# Shaping a Minibinder for a Bacillaceae Kinase

A tyrosine, sharing a loop with a pair of methionines and a proline, was the landmark of this site on a Bacillaceae serine/threonine-protein kinase. Around it lay a mixture of charged and nonpolar side chains. Every structure and binding outcome described here was computed rather than measured.

Target sequence: MSLLVTTELKFKQIKEIGQEGKNSDVHLVHDPQLNAELVVKRIKKDSMKVEEYFKEAHILYNYPHPNIVEINYASSEEDYVYIAMPHYKNGSINSLMEQKSLTIREIIQYSLDFLLGLHFIHTQGLIHFDVKPTNILINHSNRALITDFGLAKYIDVDATAIPEMTYMPQQTPESLTQQDLTLHADIYQSGITLYRMCNGNDVFRQQLSQYHSMDAFDDAVKKGTFPNRKFYLPHVPKSLIKVINDMMEPDPDKRPQNLLITINALSKIDKNLDWEYTIDKESRTEVWSLEKEKTKDSIILSFNGQEWSTKGEKLLKTSGNTQQIHAFKHTSITSQADAYNIIAKLISNHT

Starting binder, 92 residues: SALEEFLEKLEEMKEDTERYIAGEMSEDEFIEKIDEFRREILGIAKEAGSDDLYKFLDDFEEVAEHAPDYPFEARLFLENTIKVVKKRLAKL

In silico complex, binder last:
Amino acid sequence: MSLLVTTELKFKQIKEIGQEGKNSDVHLVHDPQLNAELVVKRIKKDSMKVEEYFKEAHILYNYPHPNIVEINYASSEEDYVYIAMPHYKNGSINSLMEQKSLTIREIIQYSLDFLLGLHFIHTQGLIHFDVKPTNILINHSNRALITDFGLAKYIDVDATAIPEMTYMPQQTPESLTQQDLTLHADIYQSGITLYRMCNGNDVFRQQLSQYHSMDAFDDAVKKGTFPNRKFYLPHVPKSLIKVINDMMEPDPDKRPQNLLITINALSKIDKNLDWEYTIDKESRTEVWSLEKEKTKDSIILSFNGQEWSTKGEKLLKTSGNTQQIHAFKHTSITSQADAYNIIAKLISNHT
Amino acid sequence: SALEEFLEKLEEMKEDTERYIAGEMSEDEFIEKIDEFRREILGIAKEAGSDDLYKFLDDFEEVAEHAPDYPFEARLFLENTIKVVKKRLAKL
């Protein structure tokens, strides 16, 4: 005997938070039966096949993992389809990156999280095709979860089909040469994502803006000159740079052949973990700080219109007084690149 | 068709972006053109029921937010989309 029941769903709308597709809307709601806030996507049944409405929900339900977003339920009635999922109050990695520069510890933690989720999907024969910071959510435990499977495809026959409407800034080199896309596309897009987490979105947009034609941009992607593999903020350790640059190899056969290789390499990085970076764009002042038990040590980079200089400050937490760290002082630096090389050495030597 | 309307609006927004780059449009006027463009694309997406246009709007949201400071990024995004739409129309 099968269990067949009719029940009712009741939601108290808190606010509408978006619109997706024709006749679809997204709501933050209170579910009184769960006594919980949920995000409910409501889709009006229309000209689309039922399978298309449920594609993402089927993926999420069938492939549960701690680092993949979950659904709470999916249902339909005569006029609408409903997909309910947790409310991720902390937002995306992209939202966090717009608020602050991530420490190397945070970058490694979040990257291990979403790469584990992505690796699990790969073992199930699925390719995501849309890995980027906005598609990585942060849950209540400060762990990263991969989301948005709208472009996802299975590796067999589906994996030979190239999505036409991909996110341009993270397009793969092989997509520009009409090669079939494989799981190596997800590895490349993860590499771009880590690059952005390390250097920030403003650096990424500035680099992208150097290309004044689509042909110039496409050529740079094919050749591996965008994003600039030679530019990383000075607190990014060389071992992390190598991992990221390997993921972004233009030739997919030269990338790590699976994400476990990348995950293992990331897990071994133990340099520069807790240096915090800030920038004041108006004054062109950049600060790297290391919080210690009794002090906060800072490297301050300034530009006076002609030359770059660094200075070191130690904030004594008990008194609030500052002292100079003379070993951090360097003057008459003629380029930002030279200044960054000096700062990288100061950081790697732990003061 | 919806794709033809999309292409027309993409070309118009690209032209507006080029005018802004050339200094022929104020930042406030450029922001208004971006907002109008997004509303027009949303209208086309709703009428046609096109997932591709909704995907475009979602991807364009970040670009649009920063377009006054990074207008070359916006132009590249529009150029890429125009290329994709033209290729799709040629298959019809």

Each design was made from, and compared with, the best one so far, called the template. All mutations were in the binder.

## 1. L76M

Leu76, on the binder's helix 4, lay against the target's Leu208, Tyr211, Ser213, Met214 and Phe217. In a word, the prediction for L76M was worse, and by a wide margin. Methionine kept the same neighbors, although binder Phe72 lost touch with target Ser209. The contacts hardly explained so large a drop; perhaps this patch preferred leucine's compact, branched shape.

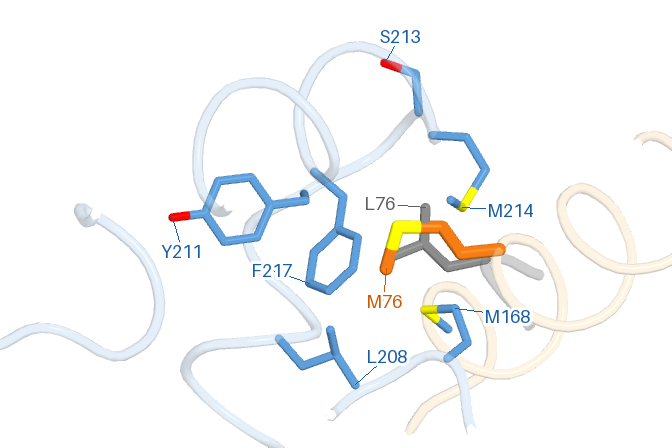
L76M beside target Leu208, Met214 and Phe217, with the old side chain gray, the new one orange and target residues blue. Throughout, dashed lines are the polar contacts of just the one model drawn; some don't hold up in repeat predictions, and the text doesn't count them.

## 2. Y54R, E62K, F72A and K91E

In the binder, Tyr54 touched target Gly21, and Phe72 touched target Ser209 and His212. Binder Glu62 formed salt bridges with the target's Arg196 and Arg205, as binder Lys91 did with its Glu164. Our model estimated that these mutations greatly diminished binding. No reliable bound arrangement emerged. Reversing charges within salt bridges was a plausible cause, but no single mutation could be blamed.

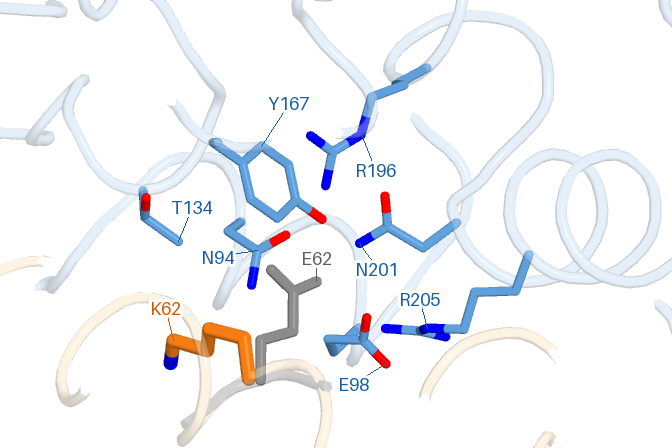
E62K with target Glu98, Arg196 and Arg205.

## 3. K55Y

Lys55, on binder helix 3, paired with the target's Asp130, touched its Leu151 and sat near its like-charged Lys132. K55Y: predicted binding deteriorated versus the template. Tyrosine kept only the Leu151 contact, and binder Phe77, Asn80 and Lys91 also lost interactions. The salt bridge was probably worth more than relief from the neighboring positive charge.

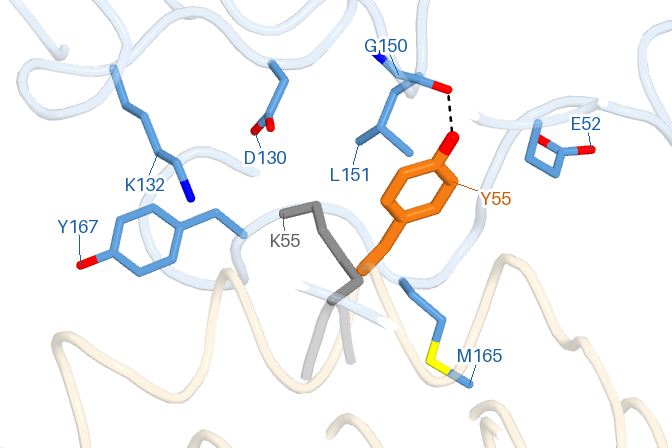
K55Y with target Asp130, Lys132 and Leu151.

## 4. E62A

Binder Glu62, also on helix 3, bridged the target's Arg196 and Arg205 despite the nearby negative charge of target Glu98. Relative to the template, E62A seemed in the model to strongly disfavor complex formation. Alanine made no lasting contact, and binder Val84 slipped off target Met165. This isolated change suggested that the arginines needed an acidic partner.

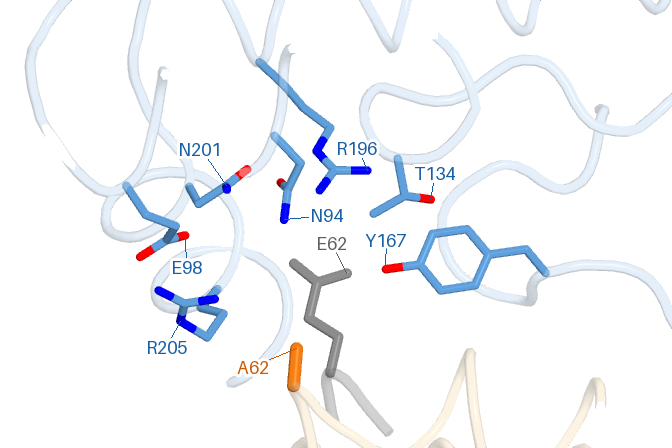
E62A with target Glu98, Tyr167, Arg196 and Arg205.

## 5. N80T

Asn80, on binder helix 4, rested on the target's Met168 and Met214 and hydrogen-bonded to its Gln171. The computed verdict on N80T, in brief, was much worse. The binder could no longer be placed with confidence. Threonine has less reach and branches close to the backbone, so it may have suited neither the space between the methionines nor the helix.

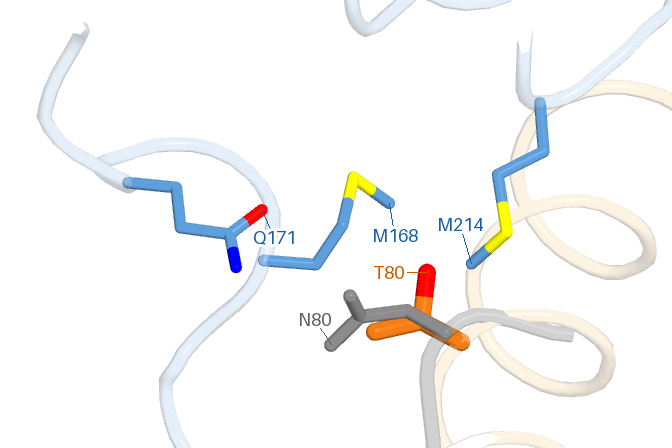
N80T with target Met168, Gln171 and Met214.

## 6. L76Y

Binder Leu76 still occupied the patch around target Leu208, Met214 and Phe217. Our model estimated that L76Y sharply weakened binding. It found no convincing complex. With methionine also faring poorly, the likely lesson was that this spot demanded a particular shape, which neither a flexible chain nor a bulky ring supplied.

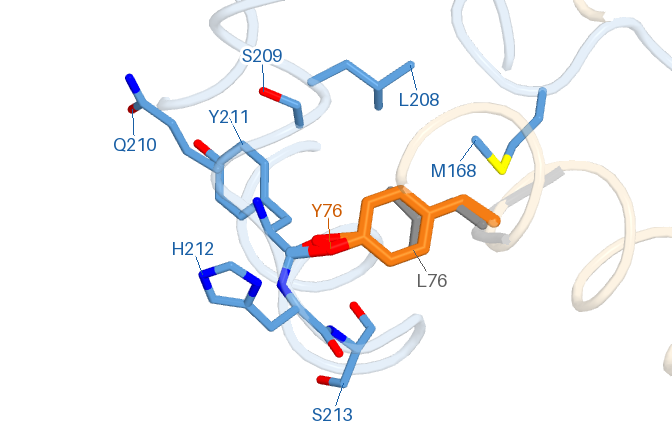
L76Y with target Met168, Leu208, Tyr211 and His212.

## 7. F77L

Phe77, on binder helix 4, covered the target loop at Tyr167, Met168 and Pro169. F77L: computed binding fell below the template's. Leucine reached only Met168. A broad, flat ring apparently spanned this loop better than a smaller aliphatic group could.

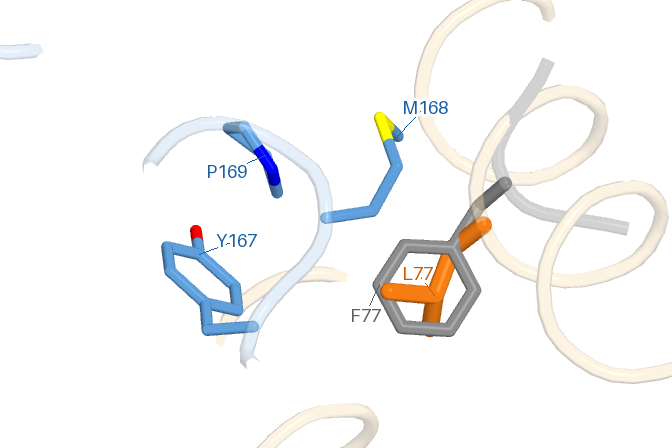
F77L with target Tyr167, Met168 and Pro169.

## 8. F72Q

Phe72, early in binder helix 4, leaned on the target's Ser209 and His212. Relative to the template, F72Q was predicted to favor complex formation. Glutamine kept those contacts and added a hydrogen bond to His212, so an amide probably suited these polar neighbors better than a phenyl ring. Binder Tyr70 gained a hydrogen bond to target Asp202, while binder Asn80 lost its bond to target Gln171 and binder Lys91 its salt bridge. This design became the template.

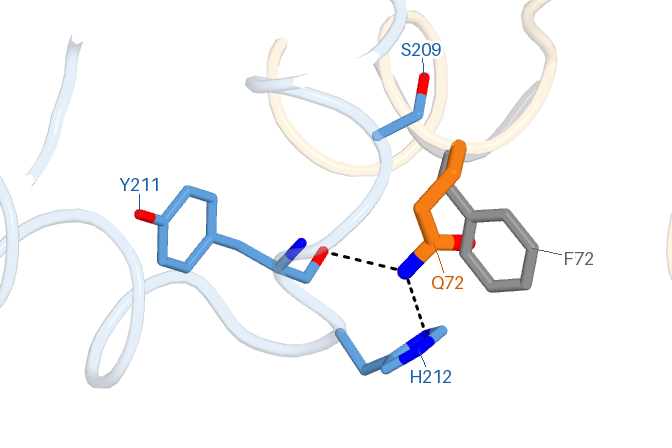
F72Q with target Ser209, Tyr211 and His212.

## 9. E73Y

Next along the binder, Glu73 touched the target's Arg205 and Leu208. Summed up in a word, the prediction for E73Y was better. Tyrosine retained those neighbors and also reached target Met168 and Pro169, while binder Leu76 traded target Leu208 for Met168 and Phe217. The ring likely buried nonpolar surface between the target's helix and loop that glutamate had left uncovered. E73Y was carried forward.

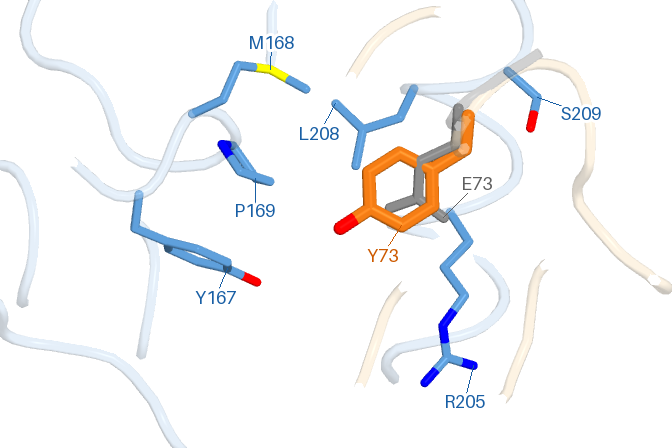
E73Y with target Met168, Pro169, Arg205 and Leu208.

## 10. Y54F, E65P, D69E and K91R

On binder helix 3, Tyr54 met the target's Gln19 and Gly21, while Glu65 and Asp69 had no stable partners. Binder Lys91 only grazed target Glu164. Our model estimated that the set boosted binding. Phe54 added contact with target Glu20, and Pro65 made none. Glu69 formed a salt bridge with target Lys281, despite lying near the like-charged Asp202, and Arg91 formed one with Glu164. Binder Glu62 exchanged its link to target Arg205 for a hydrogen bond to target Tyr167. Longer charged side chains may have helped, but the credit could not be divided. All four mutations entered the template.

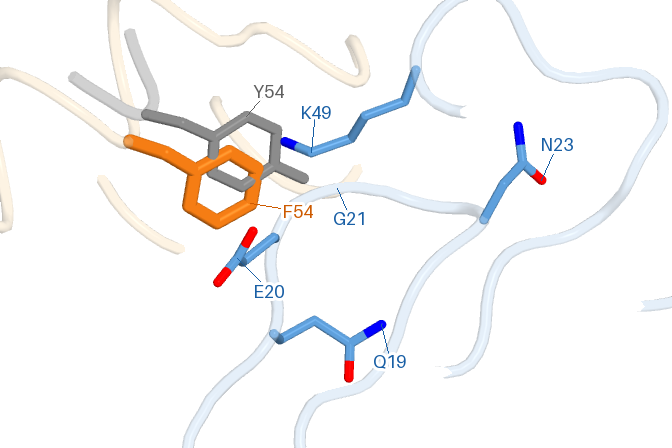
Y54F with target Gln19, Glu20 and Gly21.

## 11. D59E, E62K, F77Y and R88K

The binder's Asp59, Glu62 and Arg88 formed salt bridges with the target's Lys132, Arg196 and Glu164, respectively. Asp59 and Glu62 also touched target Tyr167, and binder Phe77 lay on target Met168 and Pro169. With these mutations, predicted binding deteriorated steeply versus the template. How the binder sat became uncertain. Given the E62A result, a lysine facing Arg196 was the leading suspect, though the other changes could have contributed.

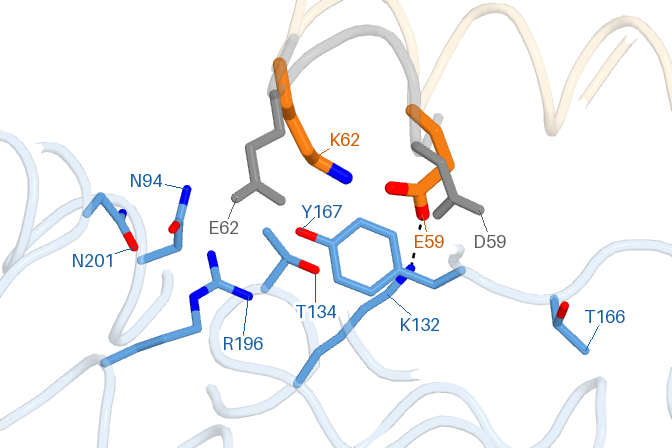
E62K and D59E with target Lys132, Tyr167 and Arg196.

## 12. K46R

Lys46, on binder helix 2, had come to touch target Gln19 in design 10. Relative to the template, K46R seemed to leave the modelled association essentially unaffected. Arginine held no steady contact, suggesting that the Gln19 interaction mattered little. The template kept its lysine.

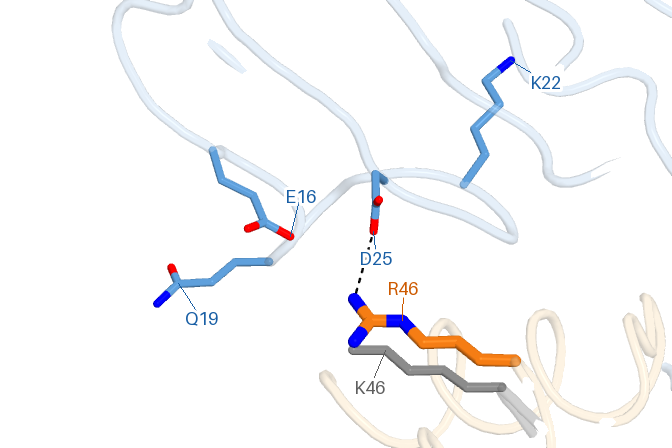
K46R with target Glu16, Gln19 and Lys22.

## 13. E69D, Y70L, F77L and E79R

Binder Glu69 paired with target Lys281. Tyr70, in a binder loop, hydrogen-bonded to the target's Asp202 and Lys281 and touched its Arg205 and Gln206. Binder Phe77 covered target Met168 and Pro169, and binder Glu79 bonded to the backbone of target Met214. The short verdict from the prediction was far worse. Asp69 lost its partner, and Leu70 touched target Arg205 and Ser209 without hydrogen bonding. Leu77 again reached only Met168, Arg79 shifted its bond to the backbone of target His212, and binder Tyr73 left the target loop. Losing polar links and loop coverage together probably hurt, but only F77L had been tested alone.

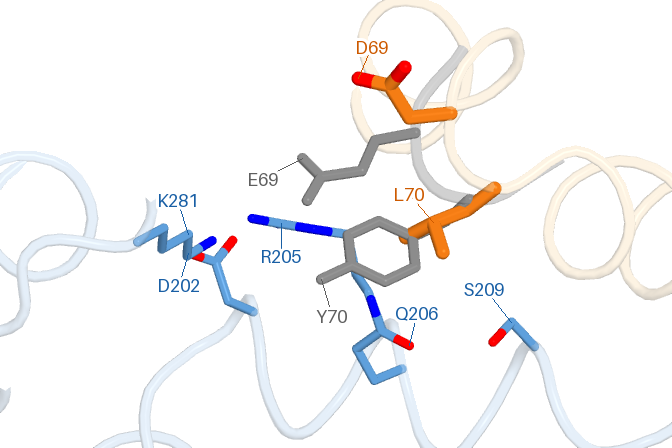
Y70L and E69D with target Asp202, Arg205, Gln206 and Lys281.

## 14. F54Y, E69D, Q72F and Y73E

These mutations restored starting residues. In the template, Phe54 lay along target Gln19 to Gly21, Glu69 paired with target Lys281, Gln72 bonded to target His212, and Tyr73 reached target Met168 and Pro169. Our model estimated that the reversal diminished binding. Tyr54 exchanged Gln19 for target Lys49, and the Lys281 bridge, His212 bond and loop contacts of position 73 disappeared. The decline agreed with the separate gains at positions 72 and 73, without isolating 54 or 69.

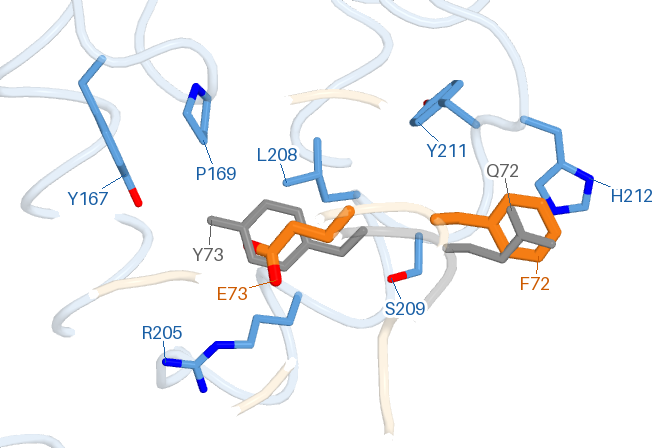
Y73E and Q72F with target Pro169, Arg205, Leu208 and His212.

## What the target asked of a binder

Design 10 was the best overall, carrying Y54F, E65P, D69E, F72Q, E73Y and K91R. Its modelled interface was confident, and it was predicted to bind far better than the start.

Final sequence: SALEEFLEKLEEMKEDTERYIAGEMSEDEFIEKIDEFRREILGIAKEAGSDDLFKFLDDFEEVAPHAPEYPQYARLFLENTIKVVKKRLARL

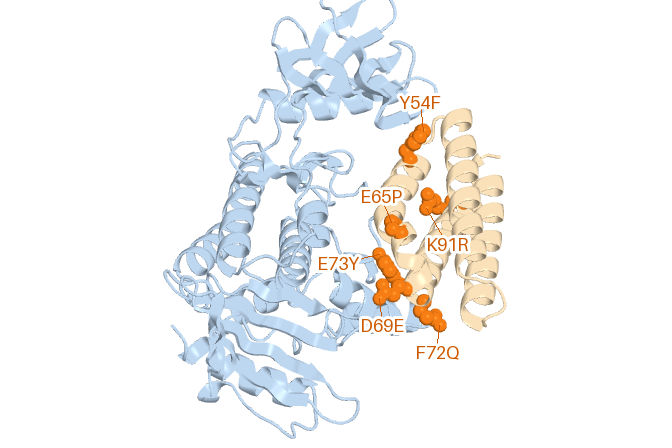
The whole final complex, with the target pale blue, the binder pale orange and side chains that differ from the start as orange spheres.

On binder helix 4, the predictions favored leucine at 76 against target Met214 and Phe217, asparagine at 80 between target Met168 and Met214, and aromatic rings at 73 and 77 over target Met168 and Pro169. Glutamine at 72 offered target His212 a hydrogen-bonding partner.

On helix 3, they favored complementary charges: Lys55 for target Asp130 and Glu62 for target Arg196. The binder's Phe54, Pro65, Glu69, Tyr70 and Arg91 were supported only by grouped changes, while position 46 accepted lysine or arginine.

The predictions argued against removing the charge at binder position 55 or 62, substituting methionine or tyrosine at 76, shrinking Phe77 to leucine, and placing threonine at 80.